The target was an ECF-subfamily RNA polymerase sigma-70 factor from Seleniivibrio, possibly a single domain of it: MKHNTALTDFFENNRKKLFAYLIKLSGNPHEAEDIFQDTFIRYAENYPNQQNPSLLFTVAKNIFLDGRRKNRFSEMPETDPADENTPEKILICRQAQNRLKDAMNSLSTDERSLLSMAGAEGLRYEEIAAAAGISVANVKVKIHRARQRLRLLLEEKDA

The starting design was a 65-residue minibinder: MSLREIAERLFAKAAGRSPFVQELAQQLREGLRNGSISDRQAIRMIRFIRMLFRMLNPDDEEEAQ

This is the structural model for those sequences.
Amino acid sequence: MKHNTALTDFFENNRKKLFAYLIKLSGNPHEAEDIFQDTFIRYAENYPNQQNPSLLFTVAKNIFLDGRRKNRFSEMPETDPADENTPEKILICRQAQNRLKDAMNSLSTDERSLLSMAGAEGLRYEEIAAAAGISVANVKVKIHRARQRLRLLLEEKDA
Amino acid sequence: MSLREIAERLFAKAAGRSPFVQELAQQLREGLRNGSISDRQAIRMIRFIRMLFRMLNPDDEEEAQ
């Protein structure tokens, strides 16, 4: 809810380098701008307590790579009427996404950040340790515990 | 290789590990088998399931890439 001035300053201090990196990766200034904006949104949502440039660039790289995967089969037109004419199949995937989102929101900020670094960003434990400022041994213990909690939360259907 | 083969592998990997992921992998497999989901939808489901394995699966370094 609250704006984070430290996070805003962190983004501004890295804006120029990040954009140059994204242009080098994508070869396209318009794509780089889109990834740039998405990077700050994902970073602010998942890592609000960490002002770590290496993590910021990793998030950006992963958004770029995710877009390349979508672009491979979205070379076909994006005019597929999936959300209007495929209610049950889309609904099942959306329900799973919502269950994951709800379960993740029930975790502490630190638990969410560690799981997101491991899962969404695909970081190795050494990279997570560097970003979080804790030992690799601590990362392993905390991630194991967070995974157990997430699994239990995902098994809850009703209260 | 094929989406159906990928779906079979994801289902086998999920079995006995996570009921949440197993159920989703089963729906993917059935949807491909009976034609009720498109290839595009299947690819989205595959990517989501793979991300779930990374979040829920303890310590699979080679697969984290």

Binder helices 2 and 3 lay against the target helix bearing Lys89, Ile92, Cys93, Ala96 and Leu100, and reached target Gly119 and the stretch from Arg147 to Glu155. All structures were computed, and each verdict on binding was a prediction from the modeled interface, not a measurement. Each mutant of the binder was built on and compared with the best design so far, called the reference.

For Leu52 to Pro, the predicted binding outlook was strongly negative. Leu52, in helix 3, had rested on target Leu100, whereas the mutant could not be placed reliably. Proline lacks a backbone NH and probably disrupted the helix.

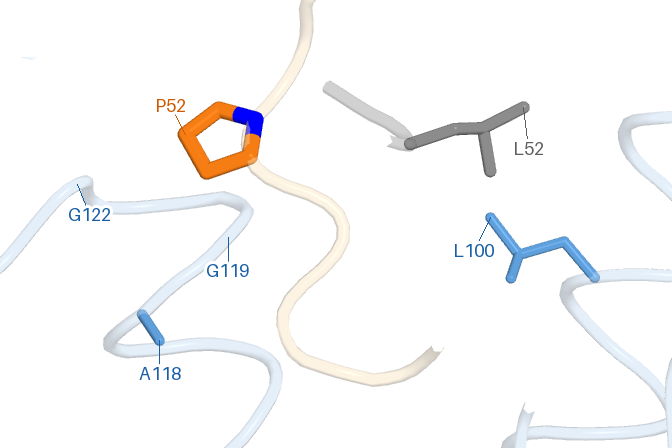
Leu52 to Pro, overlaid on the reference pose near target Leu100, Ala118 and Gly119, with the old side chain gray, the new one orange and target residues blue. Only one of the repeated predictions is pictured each time, with dashes for its possible hydrogen bonds; the discussion ignores those that don't recur across predictions.

With Arg47 to Lys and Phe48 to Asn, both in helix 3, predicted affinity came out behind the reference. Phe48 had covered target Ala96, Gln97 and Leu100, but Asn only grazed Gln97. Arg47 had been marginal, and Lys found no lasting partner. Loss of the aromatic surface was the likelier cause, though the mutations were not separated.

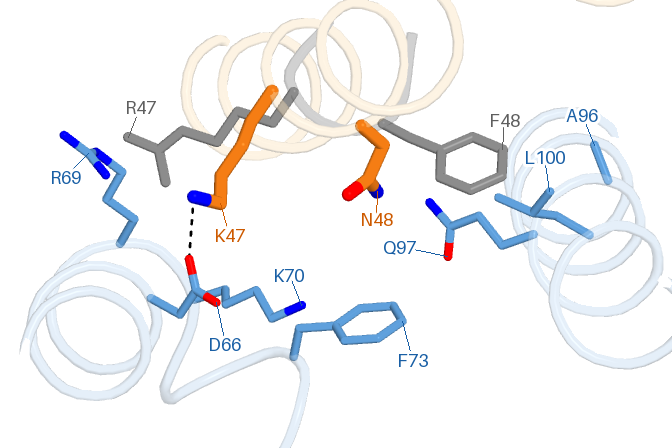
Arg47 to Lys and Phe48 to Asn, with target Arg69, Ala96, Gln97 and Leu100.

Carrying Glu23 to Asp and Gln27 to Asn in helix 2, the binder was a stronger predicted hit than the reference. Neither residue at position 23 held a steady contact. Asn27 kept the packing on target Ile92 and added packing on target Lys89 and a hydrogen bond to its backbone, while binder Glu30 gained a salt bridge to that lysine. The shorter amide may have fitted better, although neither mutation was tested alone. This mutant became the reference.

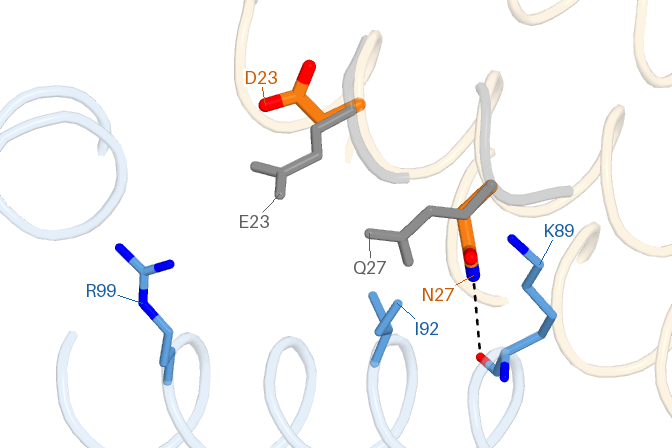
Gln27 to Asn and Glu23 to Asp, with target Lys89, Ile92 and Arg99.

With Asn27 to Met and Met55 to Ser, the binder likely ranked far below the reference. No dependable pose emerged. Methionine could not make the side-chain hydrogen bond of Asn27, and serine was probably too small and polar to replace Met55, in helix 3, against target Leu100, Met104 and Leu115. Either loss could have been responsible.

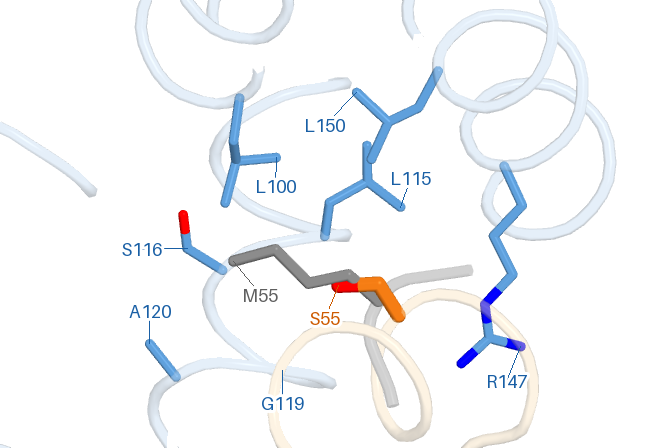
Met55 to Ser, overlaid on the reference pose beside target Leu100, Leu115 and Arg147.

After Gln41 to Glu, in helix 3, predicted affinity decreased. Both residues leaned on target Ile90, but binder Asn27 lost its hydrogen bond. A charge may have been less welcome than a neutral amide beside this nonpolar side chain.

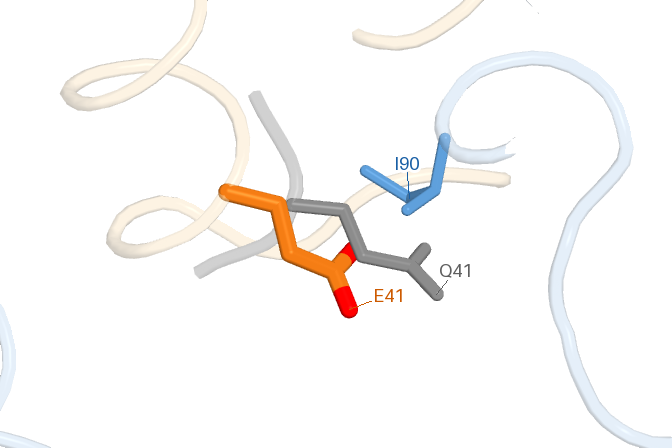
Gln41 to Glu, with target Ile90.

When Phe48 was changed to Gln, binding was expected to weaken sharply. Glutamine touched target Cys93 and hydrogen-bonded to Gln97, but left Ala96 and Leu100. Binder Asn27 and Met55 also lost their hydrogen bonds. A polar contact apparently could not replace the ring's broad hydrophobic coverage.

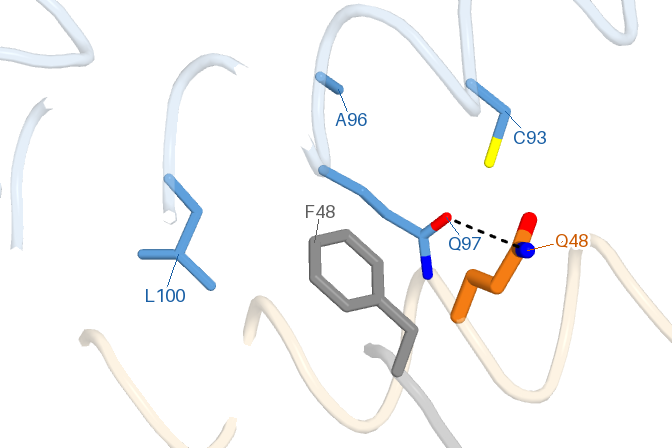
Phe48 to Gln, with target Cys93, Ala96, Gln97 and Leu100.

Leu56 to Gln gave a strongly negative outlook for predicted binding. At the end of helix 3, Leu56 had nestled against target Leu150, Arg151 and Leu154, with a backbone hydrogen bond to Arg151. The mutant had no well-defined placement, suggesting that this patch needed a nonpolar partner.

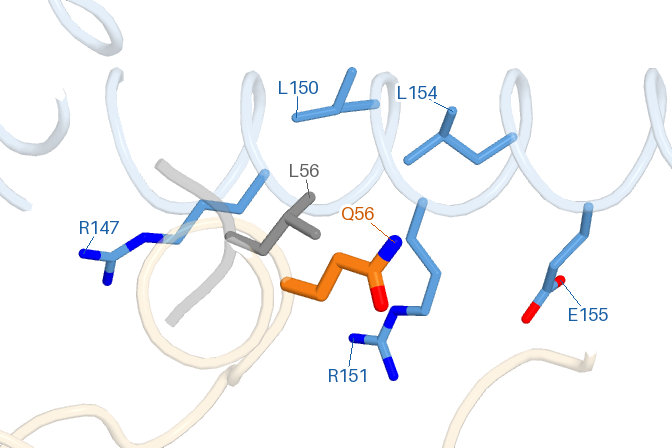
Leu56 to Gln, with target Leu150, Arg151 and Leu154.

For Phe48 to Val with Arg54 to His, modeled affinity trailed the reference. Valine met target Cys93 and Gln97 but not Ala96 or Leu100, although binder Met51 now reached Leu100. Arg54, in helix 3, had hydrogen-bonded to the backbone of target Gly119 and, through its own backbone, to target Arg147; histidine only brushed them. Both shorter side chains may have contributed.

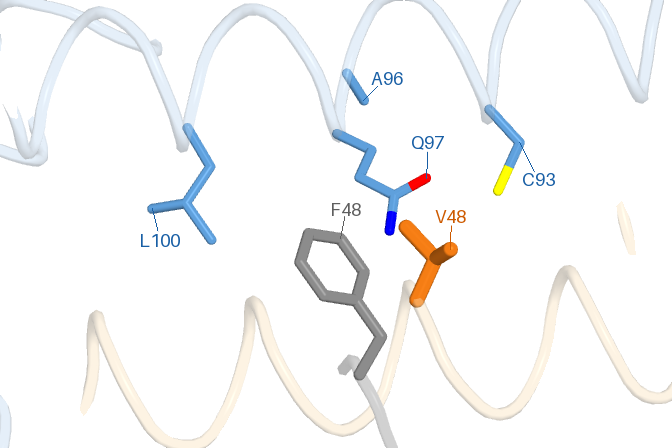
Phe48 to Val, with target Cys93, Ala96, Gln97 and Leu100.

Asn57 to Thr made the binder a weaker predicted hit. In the loop after helix 3, Asn57 had formed a backbone hydrogen bond to target Arg147, which threonine scarcely contacted. Losing that bond with nothing in exchange may have accounted for the decline.

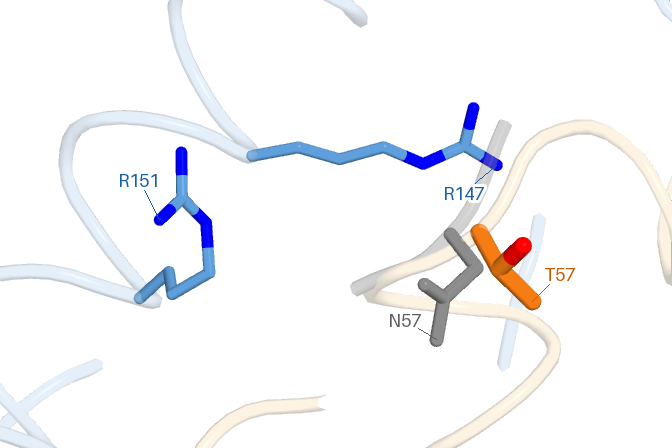
Asn57 to Thr, with target Arg147 and Arg151.

Leu52 to Lys likely placed the binder far below the reference. Lysine still lay on target Leu100, but the pose moved, binder Phe48 and Met55 both left Leu100, and binder Arg54 lost its bond to target Gly119. A charge within this hydrophobic cluster probably unsettled its neighbors.

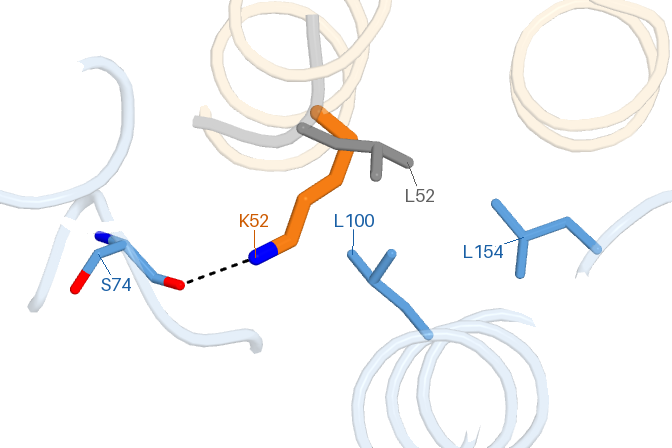
Leu52 to Lys, with target Leu100 and Leu154.

With Phe20 to Trp and Arg54 to Lys, predicted affinity decreased greatly. In helix 2, tryptophan retained the packing of Phe20 on target Ala96, Arg99 and Leu154 but lost Glu155. Lys54 kept the backbone bond to target Arg147 but not the hold on Gly119. The binder shifted, and its Asn27 lost its hydrogen bond. The bulkier ring, the missing guanidinium group or both may have been at fault.

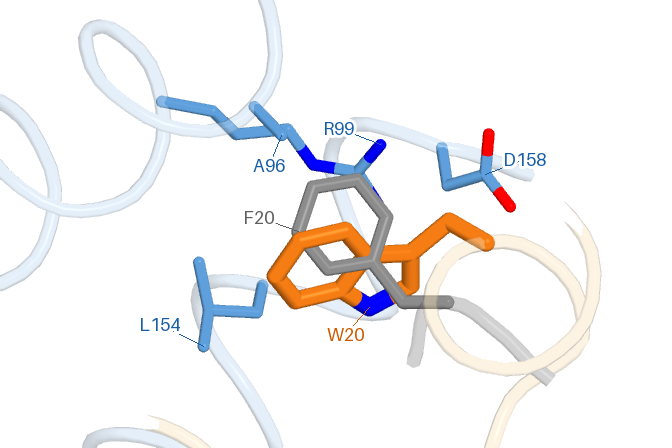
Phe20 to Trp, with the reference overlaid on the new pose near target Ala96, Arg99 and Leu154.

When Arg47 to His and Phe48 to Leu were applied, binding was predicted to weaken greatly. Histidine had no stable partner, whereas Arg47 had sat near the like charge of target Arg69. Leu48 only skimmed target Gln97 and Leu100, the pose changed, and binder Met55 left Leu100. Hydrophobicity alone seemed insufficient at position 48, though the second mutation left this uncertain.

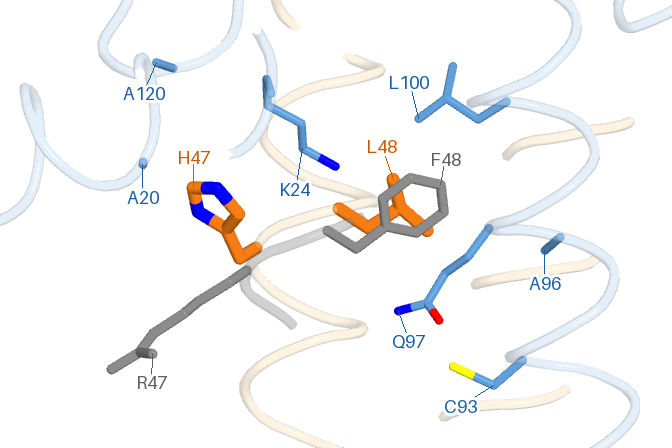
Phe48 to Leu and Arg47 to His, with target Ala96, Gln97 and Leu100.

For Leu24 to Trp with Ser38 to Lys, the computed binding outlook was negative. In helix 2, Trp24 extended the leucine's contact with target Ala96 to Cys93 and Gln97. Lys38 grazed target Asp83 from a loop position that had been unengaged. The binder moved, gaining a salt bridge from its Arg47 to target Glu33, but its Asn27 and Ile37 released target Lys89. The large ring may have displaced that end of the interface.

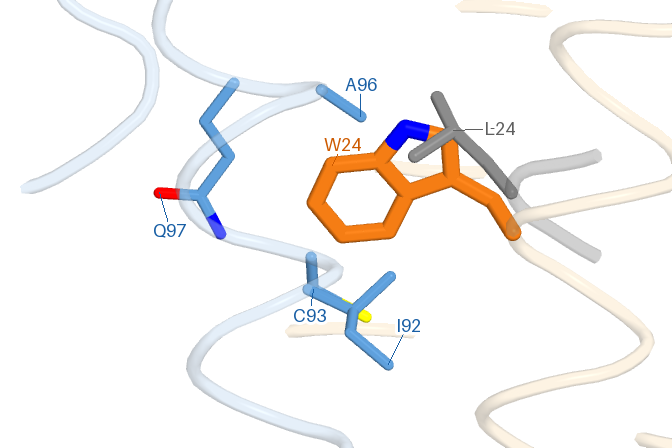
Leu24 to Trp, with target Ile92, Cys93, Ala96 and Gln97.

With Glu62 to Tyr, predicted affinity came out about even with the reference. Glu62, in helix 4, had only glanced off target Arg124, and tyrosine made no persistent contact, so little seemed to be at stake. The mutation was not kept.

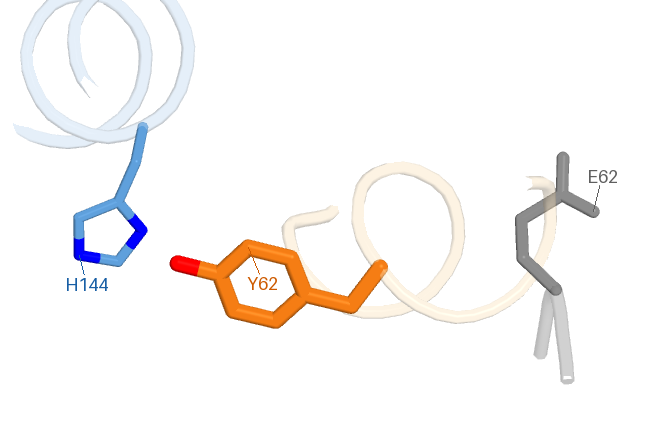
Glu62 to Tyr, with the reference overlaid on the new pose near target His144.

Leu56 to Asp made the binder a much weaker predicted hit. As with glutamine, no credible pose replaced the packing on target Leu150, Arg151 and Leu154. Despite the arginines nearby, a carboxylate was probably ill suited to this leucine-lined patch.

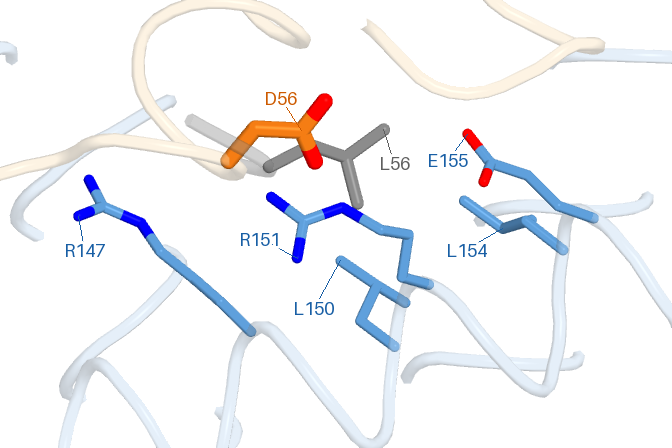
Leu56 to Asp, overlaid on the reference pose beside target Arg147, Leu150, Arg151 and Leu154.

With Arg17 to Ile, the binder likely ranked below the reference. This loop position had lacked a regular partner and now made a backbone hydrogen bond to target Arg151, while binder Asn27 lost its own hydrogen bond. The contacts did not clearly explain the result.

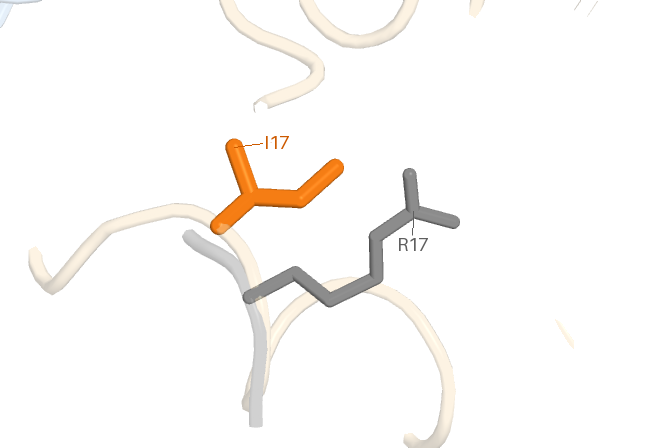
Arg17 to Ile, with no target residue close enough to be drawn.

After Asn57 to Phe, predicted affinity increased. Like threonine, phenylalanine gave up the backbone bond to target Arg147, but it packed on target Arg151, whose long chain and flat guanidinium group can suit an aromatic ring. The pose adjusted, bringing binder Met51 onto target Pro29 and binder Arg54 onto target Ala120 and Glu121. The added packing probably outweighed the lost bond. This mutant became the reference.

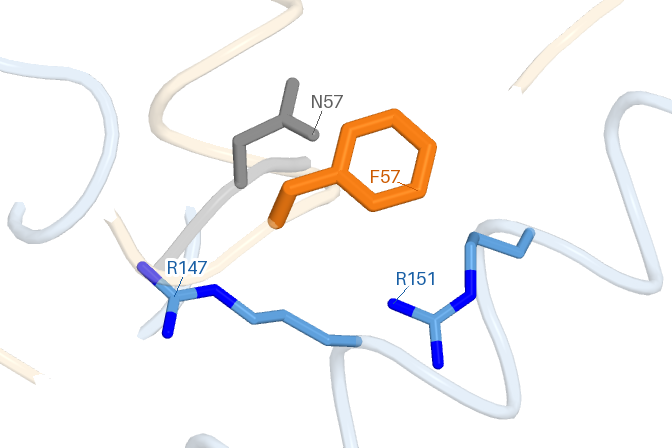
Asn57 to Phe, with target Arg147 and Arg151.

When Arg54 was changed to Glu, binding was expected to weaken. Glutamate kept the backbone bond to target Arg147 but lost Gly119, Ala120 and Glu121. The binder shifted, its Met51 leaving target Pro29 and Gly119 and its Met55 leaving target Leu100. Like histidine and lysine, glutamate missed the bond to Gly119, suggesting that arginine's reach and hydrogen-bond donors mattered.

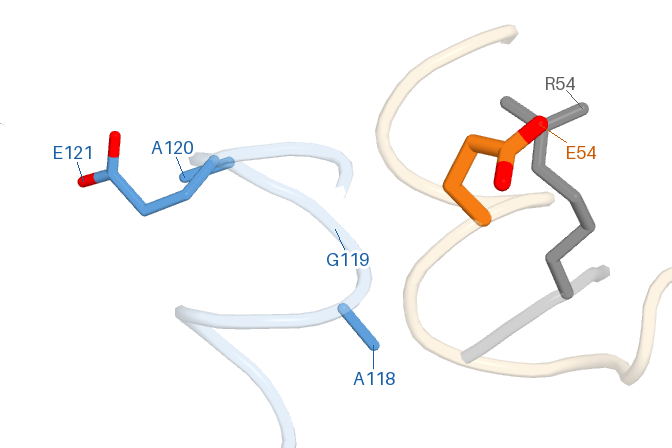
Arg54 to Glu, with target Gly119, Ala120 and Glu121.

The best design carried Glu23 to Asp, Gln27 to Asn and Asn57 to Phe. It had a confidently modeled interface and ranked far above the start in predicted binding.

Its sequence was: MSLREIAERLFAKAAGRSPFVQDLAQNLREGLRNGSISDRQAIRMIRFIRMLFRMLFPDDEEEAQ

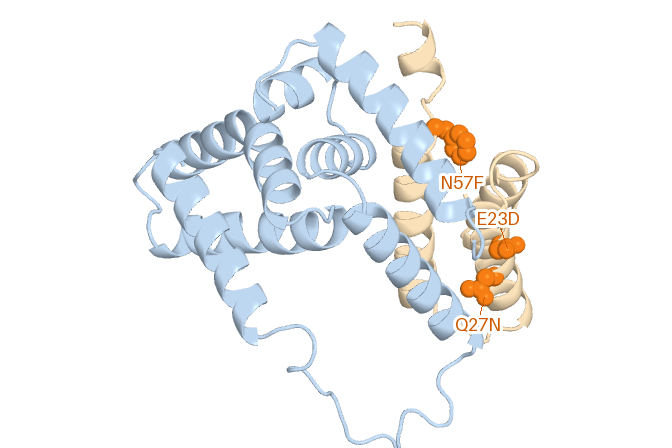
The final complex, with the target pale blue, the binder pale orange and side chains differing from the start as orange spheres.

Overall, the predictions favored a hydrophobic core on binder helix 3, with Phe48 and Leu52 on target Leu100 and Leu56 on target Leu150 and Leu154. Binder Met55, Phe20 and Leu24 extended this surface, although they were mutated only in pairs with other positions. At the edges, the models preferred binder Asn27 and Glu30 beside target Lys89, neutral Gln41 on target Ile90, Arg54 bonded to the backbone of target Gly119, and an aromatic residue at binder position 57 against target Arg151. They disfavored proline, polar or charged residues in the core, smaller replacements for Phe48 and, less certainly, tryptophan at binder positions 20 and 24. New contacts generally failed to help when the core packing or the hold on target Lys89 was lost in exchange.